# A minibinder for an Hsp20/alpha crystallin family protein

The starting design is an 86-residue minibinder with two helices and two strands. It has no well-defined predicted position on its target, an Hsp20/alpha crystallin family protein from Acidobacteriota.

Target sequence: MARSINRHFQFVGSSKDVRSGQLWYPAADVYQTPDGWVVKVELAGVSAEDVEIEIDGNVLHIAGCRKDRSCSTGVSYQQMEISYSNFEKTLKFPAIIDGAQVEHEFENGLLIIHLHKRS

Starting design: ESELEKAVKKLKKEIKDFLMEHDEEISKPGPKHVEIKIGGHRIIFLFEVKKEVSKKNRGKYRRRLFRRLFRFFKRPIIRIFRREQQ

Computed backbone of the complex, before any changes:
């Protein structure tokens, strides 16, 4: 049941972050609920205002930018492994979602998107 | 004016009208969203008001929120316009 749902969610562009700047691809979970879907996206350090959500048919597209707000003068960076660049995630659903009611919350570095079917 | 310039001008007016019409609601605590539909695409800006905005500060708050919304929605309008020219 839950395992077959993962086959309908396609991960797009995860290997294509190379040339015009780094693009990173956050991890995401999708749960089906009685009245729709819940999407969790790992976006530690990302502000809600820097996230774009687009819904088109059965596709949820999430894109944005993670900004390094600690970048100040007078420091010497010793090790830098966190990606501060644009990100994207595309999720395809087995149903049309462009009429869904959307609610969100940010919690502990997670963006949680609730998609509720219209009654 | 080009069709893109007309769309950007319309965006500014729509954001301005929305913020004035919903001034009280956007100033109260809680999760909020603003949605624009461009062609068949729903573009959604999410934000949260953690603390009620006092009447004294509403003008400044609206101007800041206007800039955030405009910056946010301008990019997808340009993207969708370019896609439709193909």
């Amino acid at each position: 049941m839950a395992r077959s749902i993962n086959r309908h969610f396609q991960f797009v562009g995860s290997s294509k972050d190379v040339r015009s700047g780094q693009l990173w691809y956050p991890a995401a979970d999708v749960y089906q609920t009685p009245d729709g879907w819940v999407v969790k996206v790992e976006l530690a350090g990302v502000s809600a205002e820097d996230v774009e959500i687009e819904i088109d048919g059965n596709v949820l597209h999430i894109a944005g930018c993670r900004k390094d707000r600690s970048c100040s003068t007078g420091v010497s960076y010793q090790q830098m492994e966190i990606s501060y660049s644009n990100f994207e995630k595309t999720l395809k659903f087995p149903a049309i979602i462009d009429g869904a009611q959307v609610e969100h919350e940010f919690e502990n570095g997670l963006l949680i998107i609730h998609l509720h079917k219209r009654s | 004016e080009s069709e893109l310039e007309k769309a950007v001008k319309k965006l500014k007016k729509e954001i301005k009208d929305f913020l004035m019409e919903h001034d009280e609601e956007i100033s109260k605590p809680g999760p909020k969203h603003v949605e624009i539909k461009i062609g068949g695409h729903r573009i959604i800006f999410l934000f949260e008001v953690k603390k009620e905005v006092s009447k004294k500060n509403r003008g400044k708050y609206r101007r800041r929120l206007f800039r955030r919304l405009f910056r946010f929605f301008k990019r997808p309008i340009i993207r969708i316009f370019r896609r439709e020219q193909q």

All structures and binding effects described here come from computation, not measurement. Each variant is made from the best design so far, called the template, and compared with it. Mutations always refer to the binder, and target residues are identified as such.

## 1. H33Q, G39L and F72R

H33 lies in the first strand, G39 in a loop and F72 in the second helix; without a settled pose, none has assignable contacts. Carrying these mutations, the binder is predicted to bind the target far more readily, and it becomes the template.

Q33 hydrogen-bonds to target H104 and the backbone of target V102. R72 hydrogen-bonds to the backbone of target E49 and V51, rests against target E49 and D50, and forms a salt bridge with target E52. L39 makes no lasting contact. Arginine plausibly suits this acidic patch better than phenylalanine, although the gain belongs to the three mutations together.

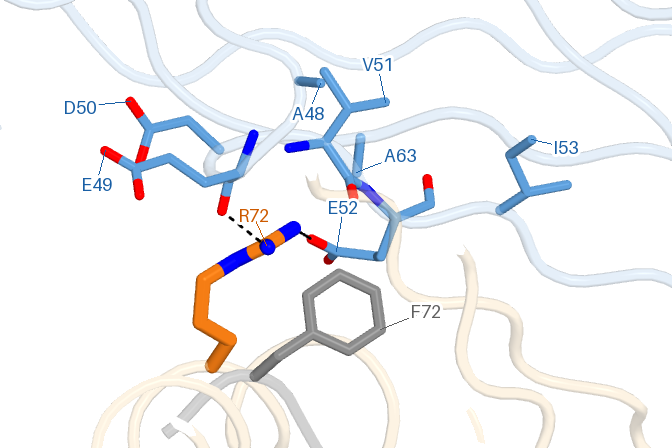
F72R near target A48, E49, D50, V51, E52, I53 and A63, with the old side chain gray, the new one orange and target residues blue. Throughout, dashed lines are the polar contacts of just the one model drawn; some don't hold up in repeat predictions, and the text doesn't count them.

## 2. I43V and F45V

In the second strand, I43 grazes target I53 and E54, while F45 lies against target E52. Swapping in two valines is expected to give a stronger binder, and both are carried forward.

V43 keeps the same light contacts, and V45 only brushes target V51 and E52. Binder E48 gains a backbone hydrogen bond to target E49, while binder F47 loses its packing there. Small, strand-favoring side chains may let this segment settle better against the target.

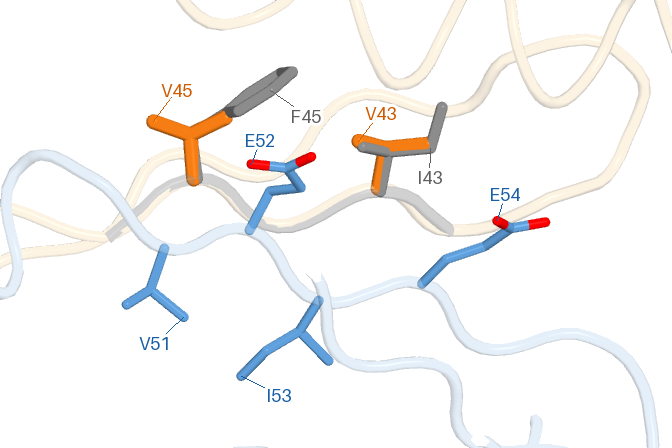
F45V and I43V beside target V51, E52, I53 and E54.

## 3. I44N, F47L and R72M

I44, in the second strand, pairs its backbone with target I53 and packs against target I53 and V102. F47 grazes target A48, E49 and H104, and R72 hydrogen-bonds to the backbone of target E49 and V51. Predicted binding under these mutations is severely impaired, so the template stays.

No reliable pose emerges. Asparagine brings a polar group to a nonpolar contact, and methionine cannot donate arginine's hydrogen bonds; either could contribute.

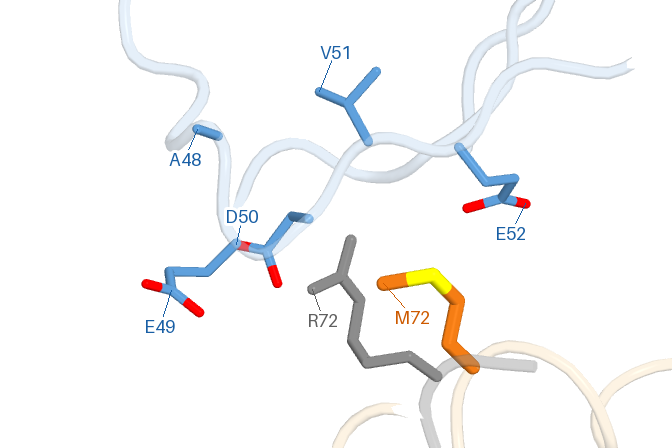
R72M, laid onto the template's pose, with target A48, E49, D50, V51 and E52.

## 4. H22N, P31T and I44F

H22, in the first helix, has no stable target contact. P31, in the first strand, rests on target H104, and I44 on target I53 and V102. Computed affinity after these mutations stands far below that of the template.

The variant cannot be placed with confidence. A phenyl ring may fit poorly where isoleucine sits, though the loss of proline could also matter.

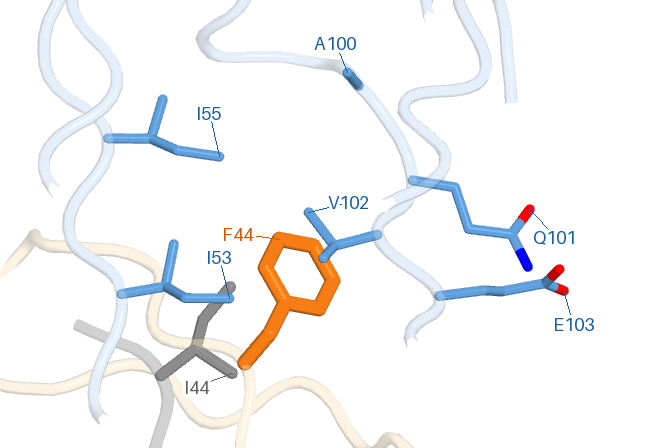
I44F, superimposed on the template's pose, with target I53, I55, A100, Q101, V102 and E103.

## 5. K32Y, L46R and R83Q

K32, in the first strand, brushes target H104, and R83, in the second helix, forms a salt bridge with target E54. L46, in the second strand, pairs its backbone with target V51 and nestles among target A48, V51, I53, H104 and L111. Set against the template, the variant shows far inferior predicted binding.

It has no defined pose. Placing a charge in leucine's largely nonpolar pocket is a likely cost, perhaps compounded by removing the salt bridge.

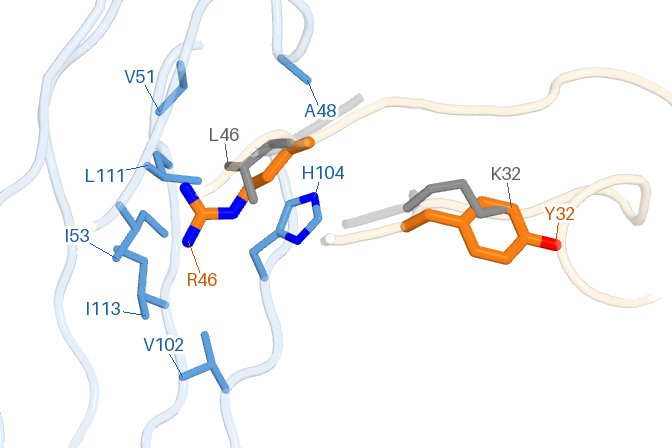
L46R and K32Y, laid onto the template's pose, with target A48, V51, I53, V102, H104, L111 and I113.

## 6. I44H, F47S and R68Y

I44 contacts target I53 and V102, F47 grazes target A48, E49 and H104, and R68 in the second helix forms a salt bridge with target E49. What this variant does to modelled binding is reduce it sharply.

H44 keeps isoleucine's contacts, but S47 loses touch and Y68 only skims target E49. Binder P31 and E48 lose their contacts, while binder R42 and V43 gain packing against target D98 and E54, respectively. The missing salt bridge and greater polarity at position 44 may outweigh those gains.

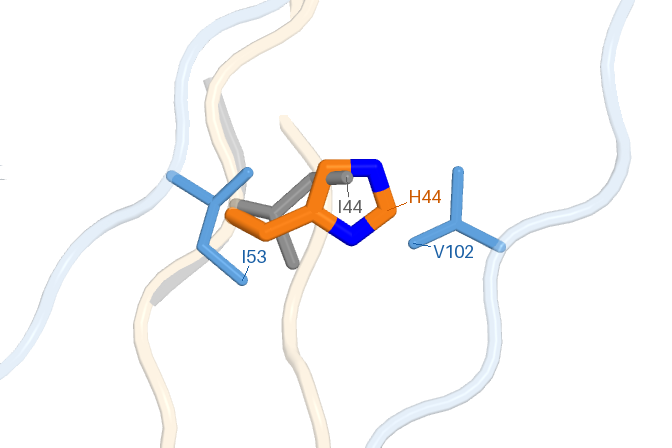
I44H beside target I53 and V102.

## 7. K32R, I44K and I80H

K32 lightly touches target H104, I44 sits against target I53 and V102, and I80 in the second helix leans on target E54. With these mutations, the binder is predicted to bind far less readily.

No dependable pose remains. Lysine at position 44 would probably have to shed water beside nonpolar residues, a costly arrangement, though its effect is not isolated.

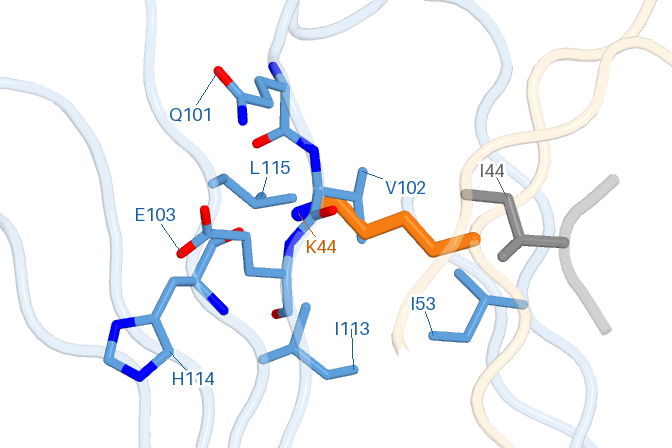
I44K, overlaid on the template's pose, with target I53, Q101, V102, E103, I113, H114 and L115.

## 8. E14Q, H41R and K74L

H41, in the second strand, hydrogen-bonds to target E54 and lies against target E54 and D56. E14 and K74, one in each helix, make no lasting contact. Swapping in these residues is expected to leave a stronger binder, and the variant becomes the template.

R41 retains the packing and forms salt bridges with both target E54 and D56, while Q14 and L74 stay off the interface. Arginine is longer and more reliably charged than histidine, which offers the clearest explanation, although the helix mutations may contribute indirectly.

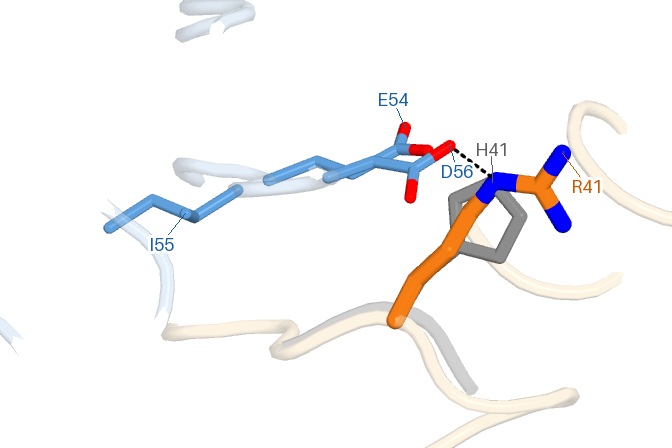
H41R beside target E54, I55 and D56.

## 9. R42I, I44Y and E48T

All three lie in the second strand. R42 pairs with and packs against target I55, and hydrogen-bonds to the backbone of target D98 and A100. I44 pairs with target I53 and touches target V102, while E48 makes a backbone hydrogen bond to target E49. Predicted binding under these mutations is impaired.

Strand pairing survives, with I42 against target D98 and Y44 against target I53, I55 and V102, but T48 only grazes target A48. The hydrogen bonds to target D98 and A100 disappear, as do binder L46's contact with target L111 and binder R72's salt bridge to target E49. A ring can apparently fit at position 44, perhaps at its neighbors' expense.

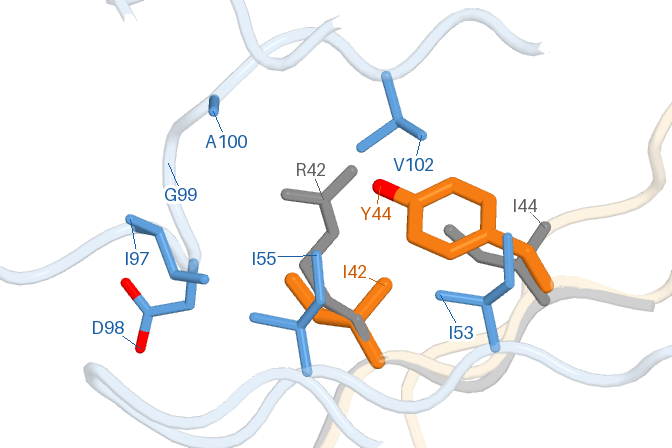
R42I and I44Y with target I53, I55, I97, D98, G99, A100 and V102.

## 10. V8A, F18W and S27Y

These first-helix residues have no persistent target contact. Predicted affinity after the mutations stands about level with that of the template, which is retained.

The replacements also stay clear of the target. Binder Q33 gains packing against target H104 and binder R72 loses its salt bridge to target E49, with little apparent net effect.

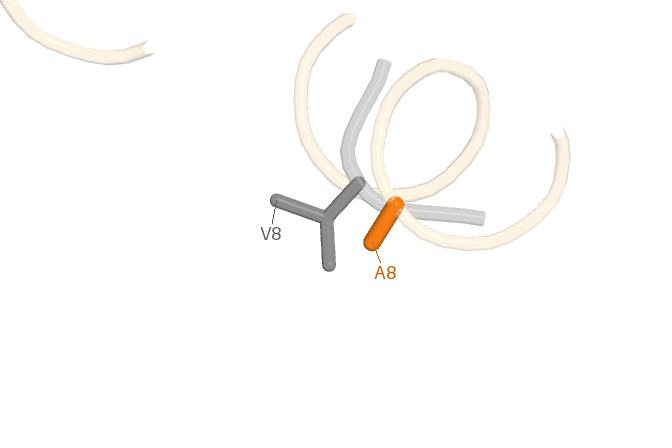
V8A, with no target residue close enough to draw.

## 11. E3K and K50P

Neither E3, in the first helix, nor K50, in a loop, engages the target. Set against the template, the variant is nearly indistinguishable in computed binding and is not adopted.

Neither new residue finds a partner, which probably explains the tolerance. Binder R75 gains a hydrogen bond to the backbone of target G64, while binder R72 loses its salt bridge to target E49.

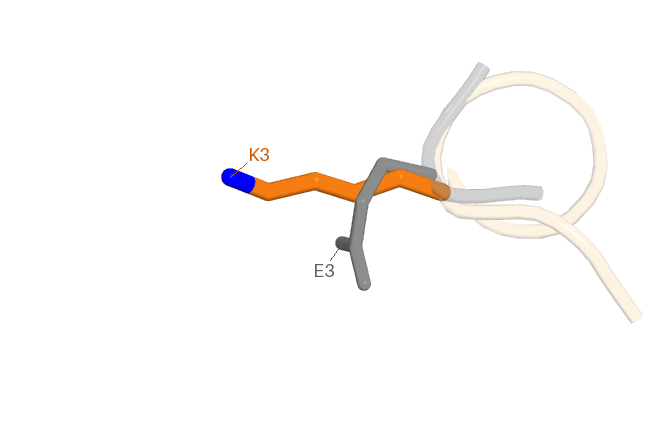
E3K, with no target residue near enough to show.

## 12. H22N, S54P and F81H

These binder residues, in the first helix, a loop and the second helix, all lack stable target contacts. What the variant does to predicted binding is essentially nothing, and the template stands.

The new side chains likewise make no contact. The tolerance of H22N here suggests that the loss in variant 4 arises from P31T, I44F or both.

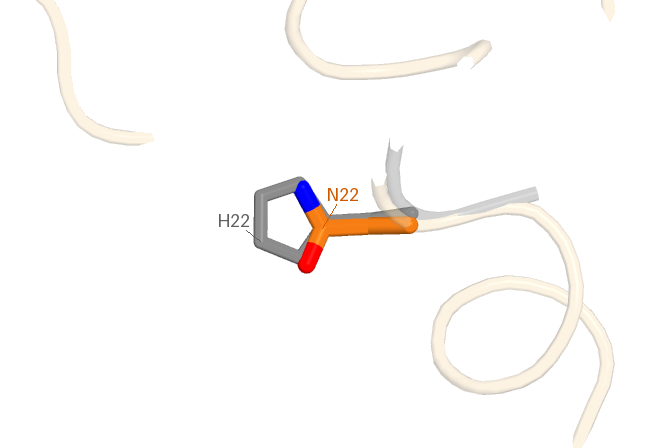
H22N, with no target residue within drawing range.

## 13. I44F, L46R and I80V

I44 and L46 pair with target I53 and V51, their side chains meeting target V102 and the pocket around target L111, respectively. I80 rests on target E54. So mutated, the binder is predicted to bind far less readily.

It has no credible pose. Variants 4 and 5 each share a mutation with this one and fare alike, supporting the inference that positions 44 and 46 prefer aliphatic side chains.

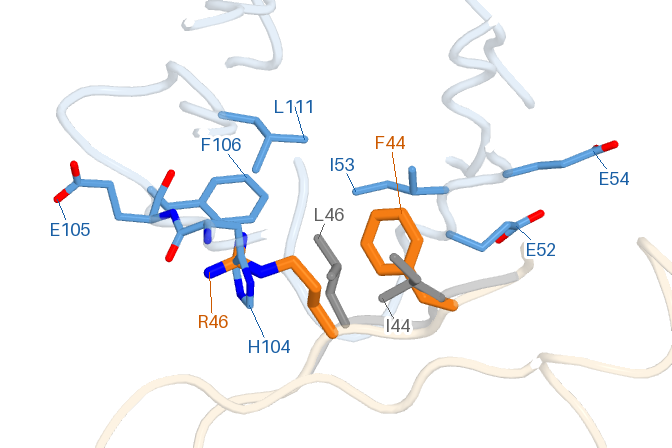
L46R and I44F, laid onto the template's pose, with target E52, I53, E54, H104, E105, F106 and L111.

## 14. F18W, P31S and V45A

F18 is off the interface, P31 lies against target H104, and V45 skims target V51 and E52. Swapping in these residues is expected to leave an about equally good binder, and the template is kept.

W18 makes no contact, A45 touches as lightly as valine, and S31 only brushes target H104. Binder Q33 now packs against that histidine, possibly compensating. Position 45 seems to need little bulk.

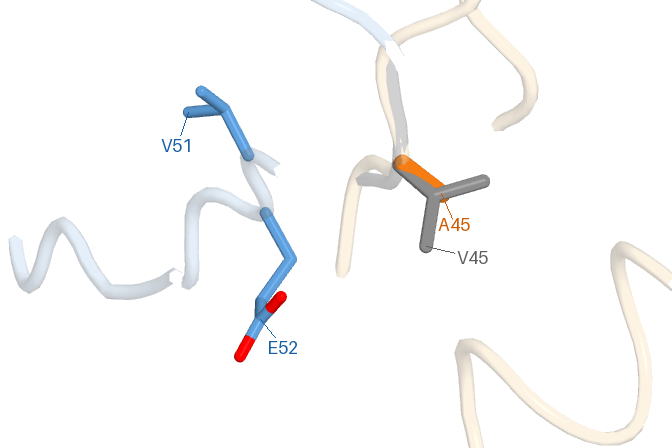
V45A beside target V51 and E52.

## 15. I15L and I78K

I15 and I78, in the first and second helices, have no regular partner on the target. Modelled binding under these mutations is roughly preserved, and the template is unchanged.

Neither replacement engages the target, though binder Q33 gains packing against target H104. Added positive charge seems to offer little when it meets no acidic partner.

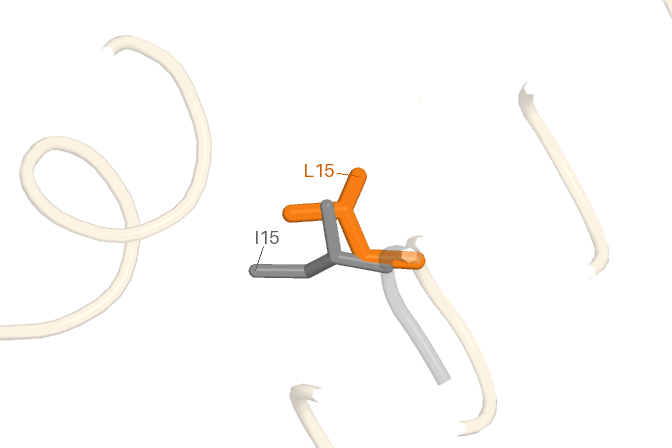
I15L, with no target residue close enough to appear.

## 16. R42K, V43L and I44V

R42 contacts target I55 and the backbone of target D98 and A100. V43 grazes target I53 and E54, and I44 pairs with target I53 and touches target V102. Predicted affinity after these mutations stands about level with that of the template, which stays.

Backbone pairing holds. K42 keeps its contacts with target I55 and A100 but not D98, V44 no longer reaches target V102, and binder P31 loses its packing against target H104. In return, L43 meets target E54 and binder R79 forms a salt bridge with target E88. Conserving charge and aliphatic character probably keeps the trade even.

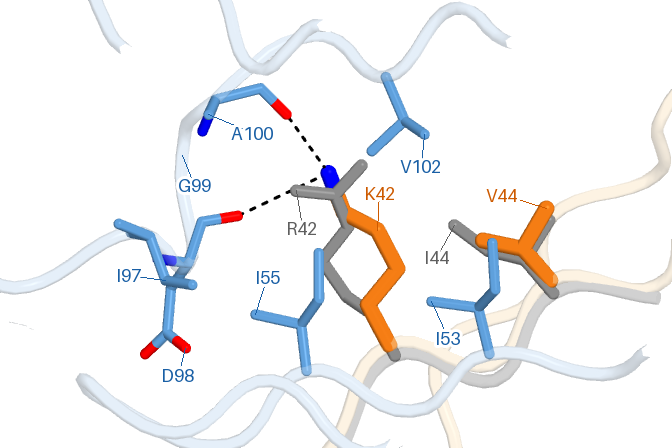
R42K and I44V with target I53, I55, I97, D98, G99, A100 and V102.

## 17. R42E, I44Y and I80N

R42 engages target I55, D98 and A100, I44 meets target I53 and V102, and I80 leans on target E54. Set against the template, the variant is far inferior in predicted binding.

No settled pose is found. Since variant 9 still docks with Y44, the further damage plausibly comes from glutamate near the acidic target D98, the loss of I80's packing, or both.

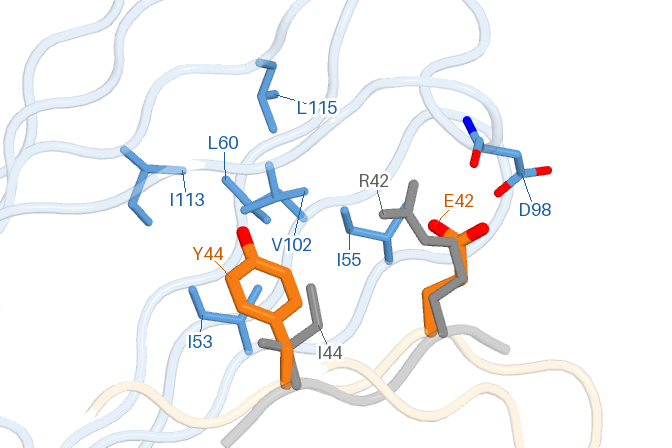
R42E and I44Y, overlaid on the template's pose, with target I53, I55, L60, D98, V102, I113 and L115.

## 18. I15L, L19F and V45Y

I15 and L19, in the first helix, make no lasting contact, while V45 brushes target V51 and E52. What this variant does to computed binding is reduce it, and it is set aside.

L15 and F19 remain off the interface. Y45 packs against target V51 and E52 and hydrogen-bonds to the latter, but binder R72 loses its packing and salt bridge with target E49 and its hydrogen bond to target V51. The ring may displace more valuable contacts, consistent with variant 2, although L19F could also contribute.

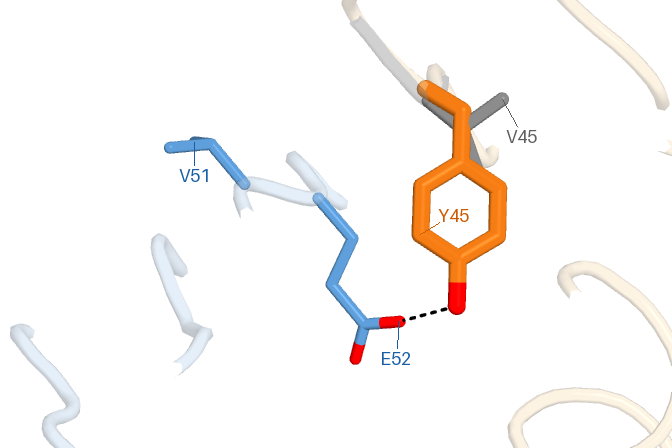
V45Y beside target V51 and E52.

## The resulting design

The best design is variant 8, which carries E14Q, H33Q, G39L, H41R, I43V, F45V, F72R and K74L. It has a confidently modelled interface and is predicted to bind far better than the starting design.

Final sequence: ESELEKAVKKLKKQIKDFLMEHDEEISKPGPKQVEIKILGRRVIVLFEVKKEVSKKNRGKYRRRLFRRLFRRFLRPIIRIFRREQQ

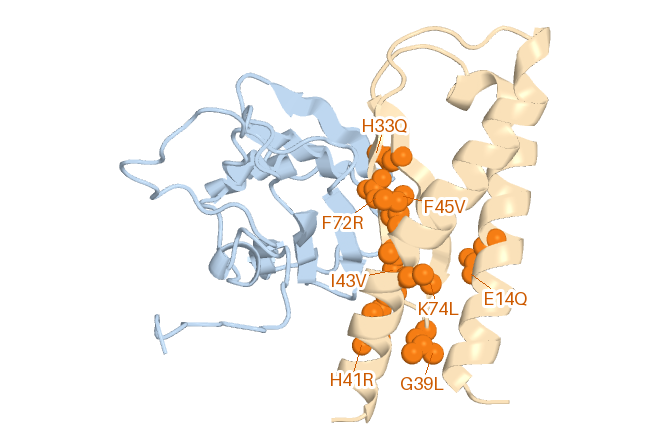
The whole final complex, with the target pale blue, the binder pale orange and side chains that differ from the start as orange spheres.

## What this target wants from a binder

The predictions favor a strand that pairs with the target's own, joining the backbones of binder positions 42, 44 and 46 to target I55, I53 and V51. Because mutations come in groups, individual side-chain preferences are inferences. They point to leucine in the nonpolar pocket at 46, isoleucine or valine at 44, arginine or lysine at 42, and a small residue at 45.

Around this strand, the models favor positive charge that reaches acidic partners. Binder R41 meets target E54 and D56, while binder R72, R75, R79 and R83 line the second helix opposite target E49, E52 and E54. Binder P76 and I80 add packing there, and binder Q33 hydrogen-bonds to target V102 and H104.

The predictions argue against polar, charged or aromatic residues at binder position 44, arginine at 46, an acid at 42, a large ring at 45, and removal of the arginines that face the target. Variants that change only positions away from the interface leave predicted binding about the same.